Nanobody variants against a lactose-specific enzyme IIA

The target is the lactose-specific phosphotransferase enzyme IIA component from Eubacteriales.

Target sequence: MDYNTLAFSIIAEAGDAKSAAIEAARAALERDFAQAEACMEQCERSLSGAHQEQTDMLRAELSGNKQEVGLLMVHAQDHLSGAGLMRDMSGLIIELCKQIAKLEGEK

Starting nanobody sequence: QLQLVESGGGLVQAGGSMRLSCAASGSVADHIMGWHRQAPGKQRELVAAIWLGEISYDDSVKGRFTISRDNTKNTVYLQMNSLKVEDTAVYYCARFADGDTGGNYWGQGTQVTVSS

Co-folded model of the target and the binder:
């Protein structure tokens, strides 16, 4: 996989992770915690794919096959970082939704 | 909300050609646009992507497929030549996430079937 294809693949996987994290939070707001969990599992699969591609790139660099970092790869890393943040925030939102649902049930 | 509508799919013999179109309800000019495909029983995979003149292709389609866009029509194309049976899949147009939208946008897909 060449360098630009790797960058685009990271961008695509990061975007899919972000979409899944957002949909997980939406499902939790609707009290569909099974769907929220399924969406977070998809989010984690997408992030794992993107992180594996980063790891492969790092291994190539450590083996002396260095690549100059272009703007496309910087953009890809930015999207991956944003997707990780969205995953973390959606996790907190889901936990809040569970606490609210528990309080509503204790009425 | 951005809508992406794919067209141009269908049945084609191996060795043949086909052009897919993706009409967007908004601008494609400054966005990362791509084509993915999903074959039966497989995960969706990136086929081609374009951003600001940078283009990338999966190794399995290099030299056979060409991505392009017409910014005045908000349309992205995938020209597929020398089609093989293994190119049989549902092809999806995507606009990849950026800072103003949250997530990826996907079309509903168009079926491409390559017969031997």
């Amino acid at each position: 996989m060449d360098y630009n294809t790797l960058a685009f693949s990271i961008i695509a996987e990061a975007g899919d992770a972000k979409s899944a994290a957002i949909e997980a939070a939406r499902a939790a707001l609707e009290r569909d915690f099974a769907q929220a969990e399924a969406c977070m599992e998809q989010c984690e699969r997408s992030l794992s794919g993107a992180h594996q591609e980063q790891t492969d790139m790092l291994r190539a660099e450590l083996s002396g096959n260095k690549q100059e970092v272009g703007l496309l790869m910087v953009h890809a890393q930015d999207h991956l970082s944003g997707a990780g943040l969205m995953r973390d925030m959606s996790g907190l939102i889901i936990e809040l939704c569970k606490q609210i649902a528990k309080l509503e049930g204790e009425k | 909300q951005l809508q992406l509508v794919e067209s141009g799919g269908g049945l084609v013999q191996a060795g043949g050609s086909m052009r897919l179109s993706c009409a967007a309800s908004g601008s494609v000019a400054d966005h990362i646009m791509g084509w993915h495909r999903q074959a039966p029983g497989k995960q969706r995979e990136l086929v081609a992507a374009i951003w600001l003149g940078e283009i990338s292709y999966d190794d399995s389609v290099k030299g056979r497929f060409t991505i392009s866009r017409d910014n005045t029509k908000n349309t992205v194309y995938l020209q597929m030549n020398s089609l093989k049976v293994e190119d049989t899949a549902v092809y999806y147009c995507a606009r990849f996430a950026d800072g103003d939208t949250g997530g990826n946008y996907w079309g509903q897909g168009t079926q491409v079937t390559v017969s031997s």

All structures and binding outcomes described here are computer predictions, not measurements.

Round 1. The starting nanobody, as the first working design, receives G102Y in CDR3, where the glycine grazes target K18 and I22. The variant complex is predicted to hold together about as tightly as before. The tyrosine lies against target I22 and M86, apparently with no net benefit. Only a variant that ranks higher replaces the working design, so G102Y is set aside.

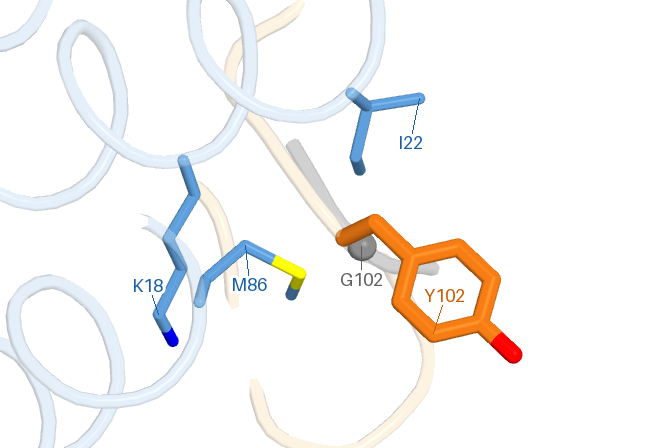
G102Y beside target K18, I22 and M86, with the old residue in gray, the new in orange and target residues in blue. Dashes in these pictures mark polar contacts in a single prediction; the discussion ignores those that don't recur across predictions.

Round 2. D98L+G102E alters two CDR3 residues at the fringe of the interface, D98 near target K18 and H79, and G102 near target K18 and I22. The pair is expected to make the nanobody a weaker binder than the working design. The variant cannot be placed reliably on the target, so the cause remains open.

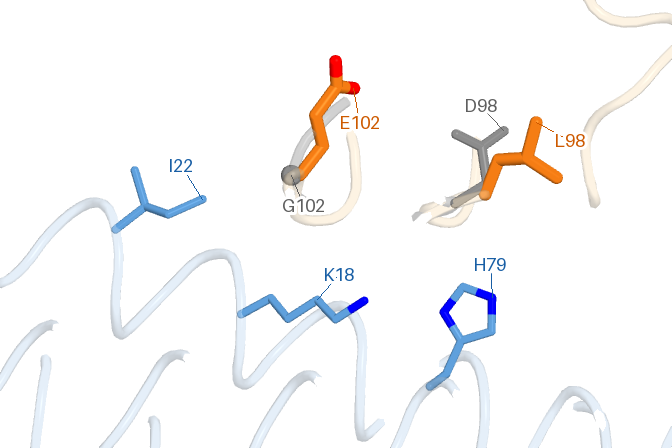
D98L+G102E with target K18, I22 and H79.

Round 3. W51T+A97N+G103I replaces a CDR2 tryptophan resting on target F8, L71, L72 and H75, an alanine whose backbone hydrogen-bonds to target H79, and a glycine skimming target G15, K18, S19 and I22. With these mutations, predicted binding weakens. No dependable structure emerges. Losing the broad indole ring from a largely nonpolar patch is a plausible cause, though its effect is not isolated.

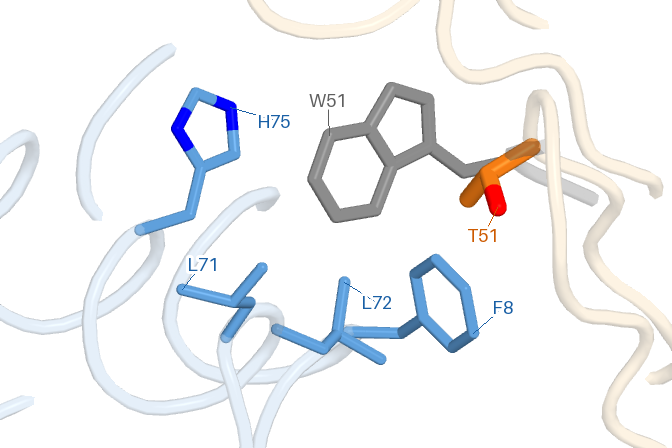
W51T with target F8, L71, L72 and H75.

Round 4. S56V+N104F changes two polar binder residues. S56 contacts target N4 and F8 and hydrogen-bonds to T5, while N104 covers target G15 and hydrogen-bonds to A12, D16 and S19. The modelled complex is far less tight than that of the working design. Its geometry is uncertain, but neither new side chain can form hydrogen bonds, which may account for the loss.

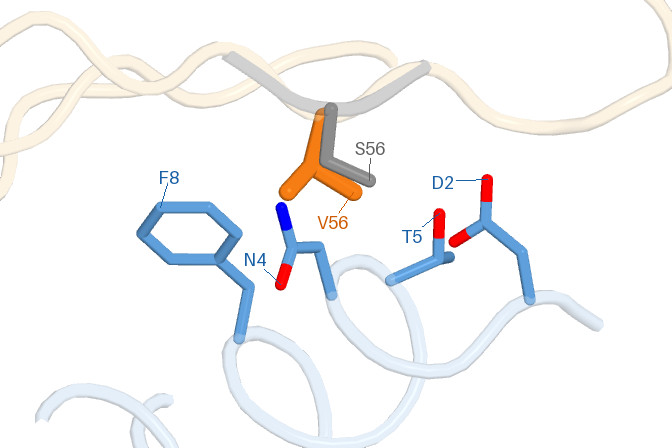
S56V, laid onto the earlier design's pose, with target D2, N4, T5 and F8.

Round 5. I55L+G103T involves two lightly engaged binder residues, I55 beside target F8 and G103 beside the target helix running from G15 to I22. The mutations are predicted to leave the binder less potent. Without a trustworthy model of the complex, the loss cannot be assigned to either.

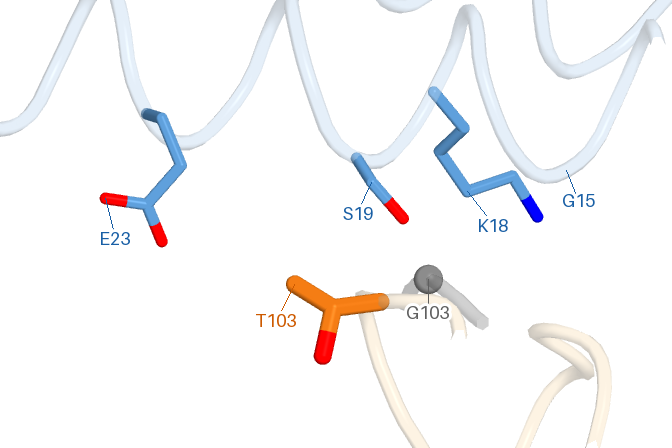
G103T with target G15, K18, S19 and E23.

Round 6. E54I replaces a CDR2 glutamate that hydrogen-bonds to target N4. When it is introduced, computed binding improves, and the variant becomes the working design. The isoleucine settles against target N4, F8 and L72. Elsewhere, binder F96 reaches target F8, and binder S56 loses its bond to the backbone of target T5. The gain probably comes from extending the nonpolar cover over F8 and L72, a surface poorly suited to a carboxylate.

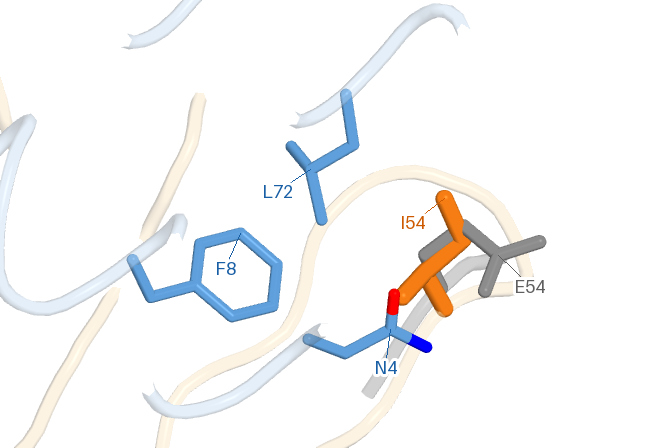
E54I with target N4, F8 and L72.

Round 7. G103R puts arginine where the binder's glycine lightly brushes target G15, K18, S19 and I22. The resulting complex is predicted to be less tight than that of the working design. The arginine lies near target R26, suggesting repulsion between positive charges. Binder F96 also leaves target F8, although binder S56 regains its bond to the backbone of target T5.

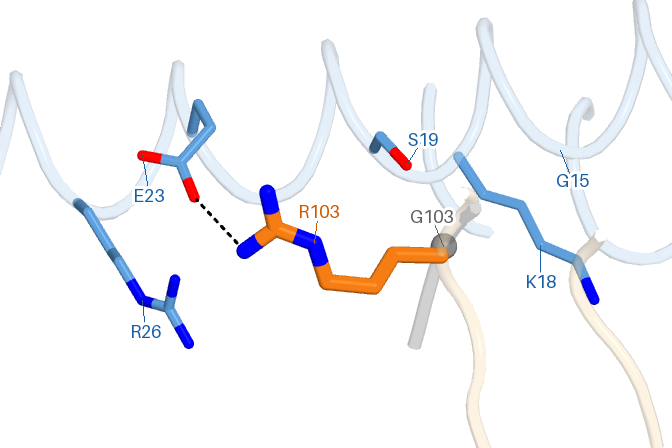
G103R with target G15, K18, S19, E23 and R26.

Round 8. S56H+A97S changes the serine lying against target N4, T5 and F8 and the alanine whose backbone bonds to target H79. Together they are expected to lower the binder's affinity. H56 hydrogen-bonds to target T5 and S97 to target K18, but binder K62 loses its salt bridge to target D2, and binder F96 its contact with target F8. The new bonds seem not to repay those losses.

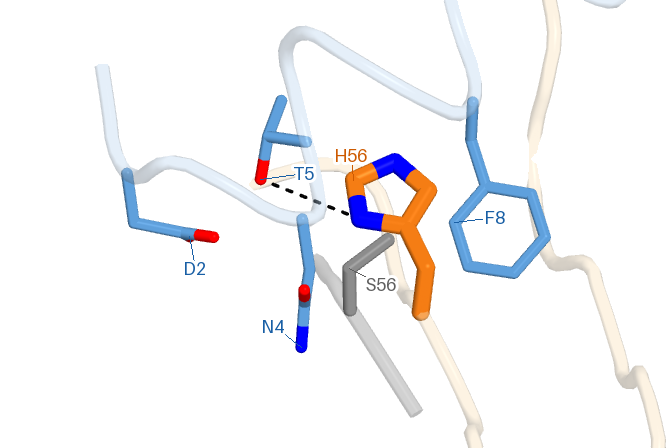
S56H with target D2, N4, T5 and F8.

Round 9. N104K replaces the CDR3 asparagine that sits over target G15 and bonds to the A12 backbone, to D16 and, through its own backbone, to S19. With lysine there, predicted binding weakens sharply. No reliable arrangement of the complex is found. Although lysine could in principle pair with target D16, the site appears to need a short, neutral side chain that fits close to the helix.

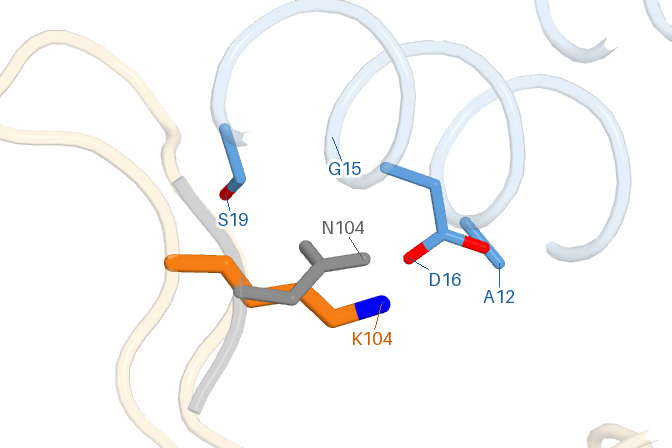
N104K with target A12, G15, D16 and S19.

Round 10. F96M+G99S+G102A varies CDR3, where F96 contacts target F8, I11 and A12, G99 grazes target H79, and the G102 backbone bonds to target K18. The modelled complex is about as tight as before, and the working design stays. M96 keeps target I11 and A12 but not F8, A102 meets target M86, and S99 remains marginal. Small gains and losses may cancel.

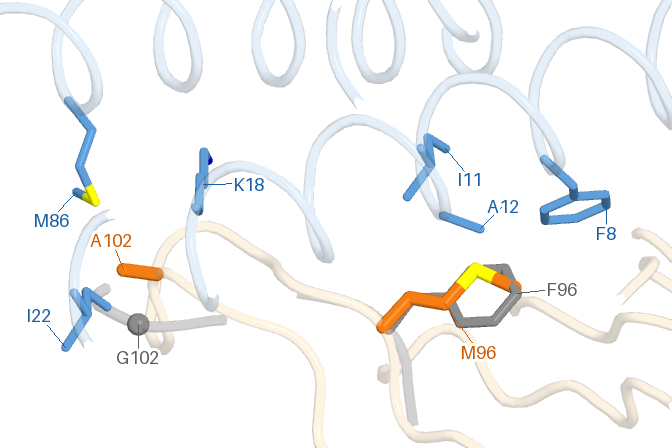
F96M+G102A with target F8, I11, A12, K18, I22 and M86.

Round 11. S56T+F96W+G103F enlarges three binder residues: S56 against target N4, T5 and F8, F96 against target F8, I11 and A12, and G103 close to target G15, K18, S19 and I22. The combination is predicted to make a much less potent binder. The variant has no well-defined placement. Crowding is a reasonable guess, but it could arise at any of the three sites.

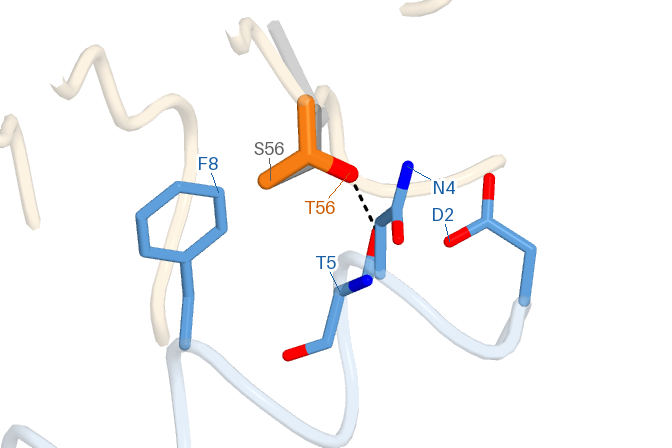
S56T with target D2, N4, T5 and F8.

Round 12. G103D places aspartate at the binder glycine bordering target G15, K18, S19 and I22. Once it is introduced, computed binding falls steeply. There is no dependable structure to explain this. The carboxylate might be repelled by nearby target E23, or the loop may poorly tolerate this replacement for its flexible glycine.

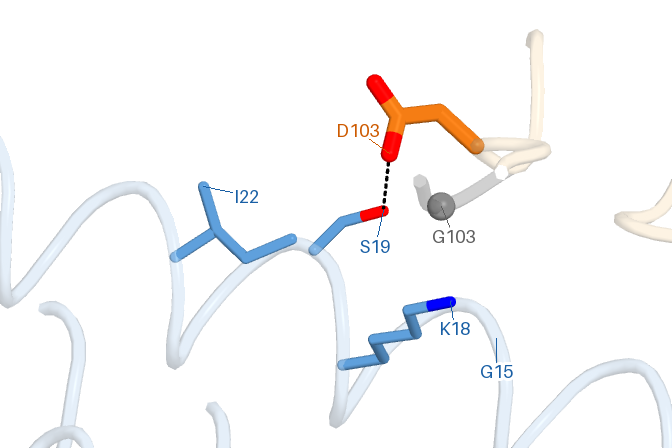
G103D with target G15, K18, S19 and I22.

Round 13. S56G+G99E+G103R changes the serine on target N4, T5 and F8, the glycine near target H79, and the glycine alongside target G15, K18, S19 and I22. The complex is predicted to be far tighter, and all three mutations enter the working design. R103 lies along target S19 and I22 and forms a salt bridge with E23, though R26 is still close. G56 makes only glancing contact, and E99 none that persists. The backbone of binder T101 gains a bond to target K18, binder A97 trades its bond to target H79 for packing, and binder F96 leaves target F8 and I11. Since G103R alone ranks lower in round 7, its companions evidently matter, perhaps because removing the side chain at 56 lets the nanobody seat differently.

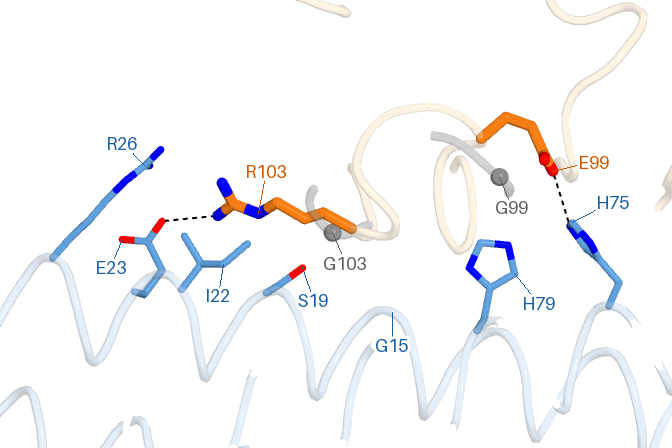
G99E+G103R with target G15, S19, I22, E23, R26, H75 and H79.

Round 14. F96L+A97G trims two CDR3 residues, which rest on target A12 and H79 respectively. The pair is expected to make the binder more potent and is carried forward. L96 retains target A12, while G97 only skims target I11 and H79. Binder R103 adds contact with target K18, and binder N104 loses its backbone bond to target S19. A smaller, more flexible loop may settle better, though neither mutation is tested alone.

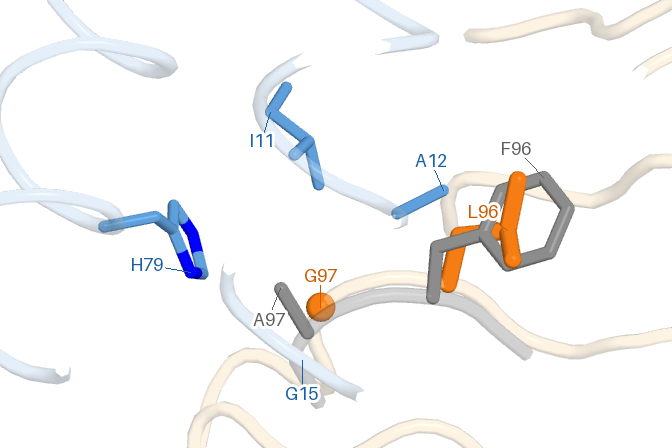
F96L+A97G with target I11, A12, G15 and H79.

Round 15. G56N adds a side chain where the binder's glycine just reaches target T5 and F8. With this mutation, predicted binding weakens. The asparagine contacts target N4, T5 and F8 and hydrogen-bonds to T5, yet the backbone of binder Y57 loses its own bond to T5. Binder L46 and I54 also part from target S9 and N4, respectively. The side chain seems to make its contacts at its neighbours' expense.

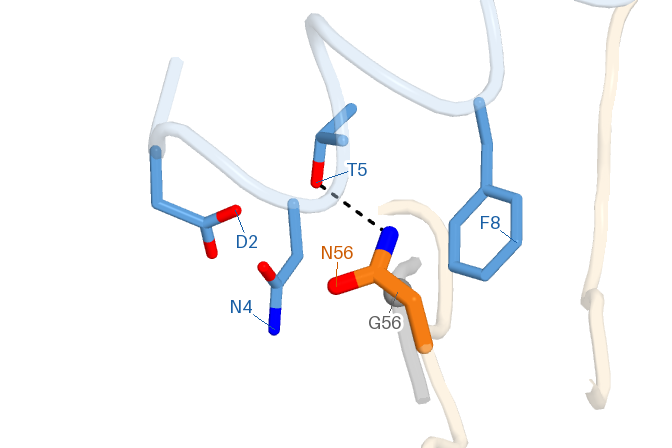
G56N with target D2, N4, T5 and F8.

Round 16. L96I+E99I+N104T replaces the leucine on target A12, the glutamate now grazing target H75, and the asparagine engaging target A12, G15 and D16. The modelled complex is less tight than that of the working design. I96 touches target I11 and A12, and I99 finds no lasting partner. T104 holds target A12 and G15 but not D16, which bonds to binder W106 instead. That exchange may contribute, as may the separation of binder I54 from target L72.

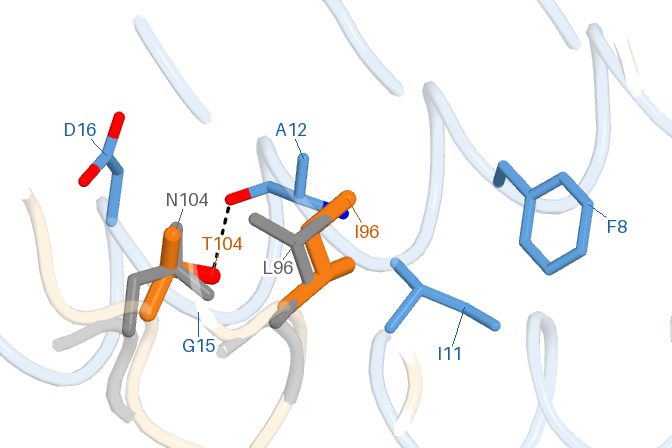
L96I+N104T with target F8, I11, A12, G15 and D16.

Round 17. A49R substitutes arginine for a CDR2 alanine that abuts target F8. It is predicted to render the binder far less potent. The arginine still touches F8, but binder L46 loses target S9, and binder D59 loses a hydrogen bond to the backbone of target M1. A long, charged side chain probably fits badly in this close, nonpolar setting.

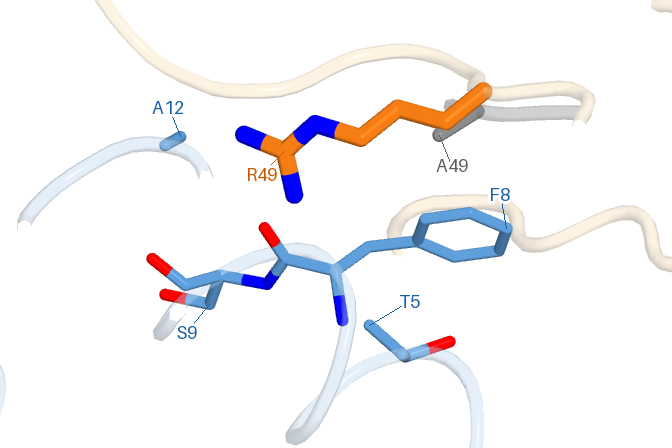
A49R with target T5, F8, S9 and A12.

Round 18. I32L exchanges a CDR1 isoleucine, in contact with target F8 and I11, for its isomer. On this substitution, computed binding stays about the same, and the working design keeps I32. Leucine meets the same partners, suggesting that either branching pattern serves here.

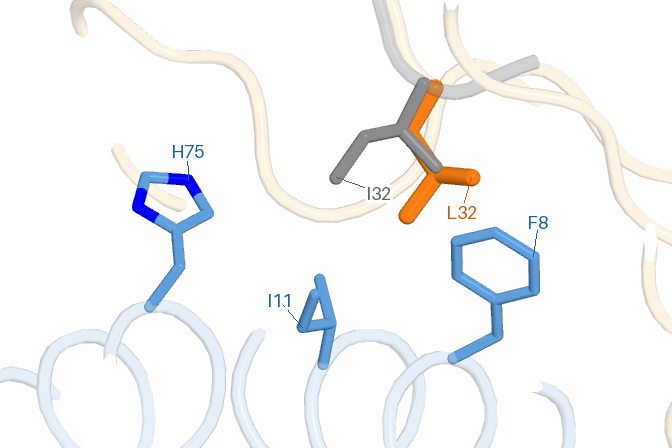
I32L with target F8, I11 and H75.

Round 19. D58I+T101E+R103S alters an aspartate lightly touching target M1 and T5, a threonine whose backbone bonds to target K18, and the arginine that spans target K18, S19 and I22 and hydrogen-bonds to S19. The complex is predicted to be less tight than that of the working design. I58 and E101 keep their predecessors' contacts, whereas S103 scarcely reaches the helix, and binder W51 loses target H75. Loss of the arginine's contacts is a likely cause, though it is not isolated.

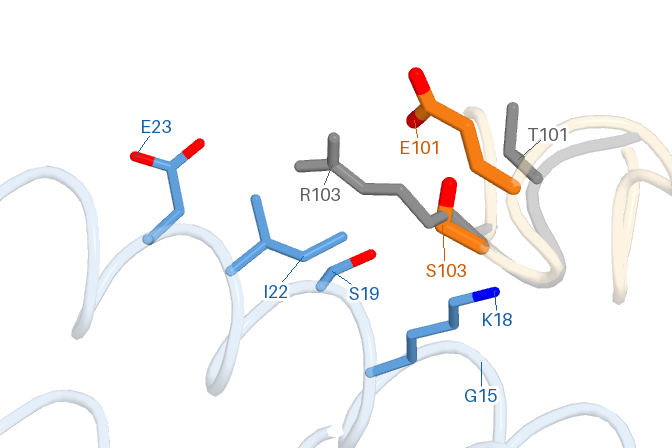
T101E+R103S with target G15, K18, S19, I22 and E23.

The best design of the series is that of round 14, which carries E54I+S56G+F96L+A97G+G99E+G103R. It has a confidently modelled interface and is predicted to bind far better than the starting nanobody.

Final sequence: QLQLVESGGGLVQAGGSMRLSCAASGSVADHIMGWHRQAPGKQRELVAAIWLGIIGYDDSVKGRFTISRDNTKNTVYLQMNSLKVEDTAVYYCARLGDEDTGRNYWGQGTQVTVSS

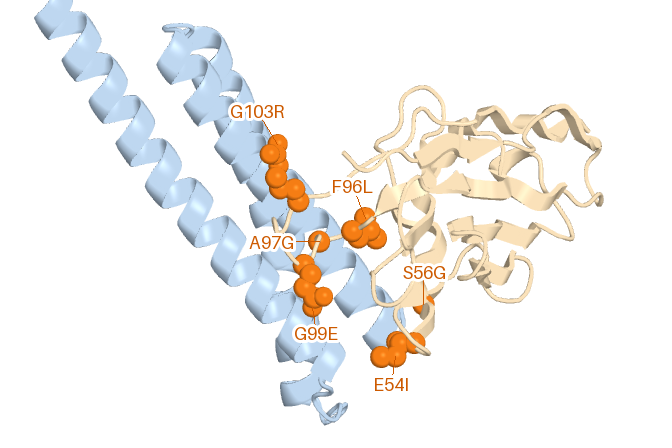
The whole final complex, with the target in pale blue, the binder in pale orange and side chains that differ from the start as orange spheres.

The predictions favor a binder that surrounds target F8 with nonpolar side chains. Binder I32, L46, A49, W51 and I54 provide this cover, which extends to target I11, L72 and H75. Isoleucine outranks glutamate at 54, and leucine serves about as well as isoleucine at 32. Glycine is preferred to asparagine at 56, apparently leaving room for the Y57 backbone to bond to target T5, while binder D59 and K62 hold target M1 and D2.

Farther along the target helix, the predictions favor asparagine at binder position 104, bonded to target A12 and D16, with a nonpolar residue at 96 and a backbone bond from 101 to target K18. Arginine at 103 can lie across target K18, S19 and I22, but is favored only in the company of G56 and E99. The clearest things to avoid in the binder are arginine at 49, lysine at 104 and aspartate at 103, along with added bulk at 56, where new contacts appear to displace existing ones.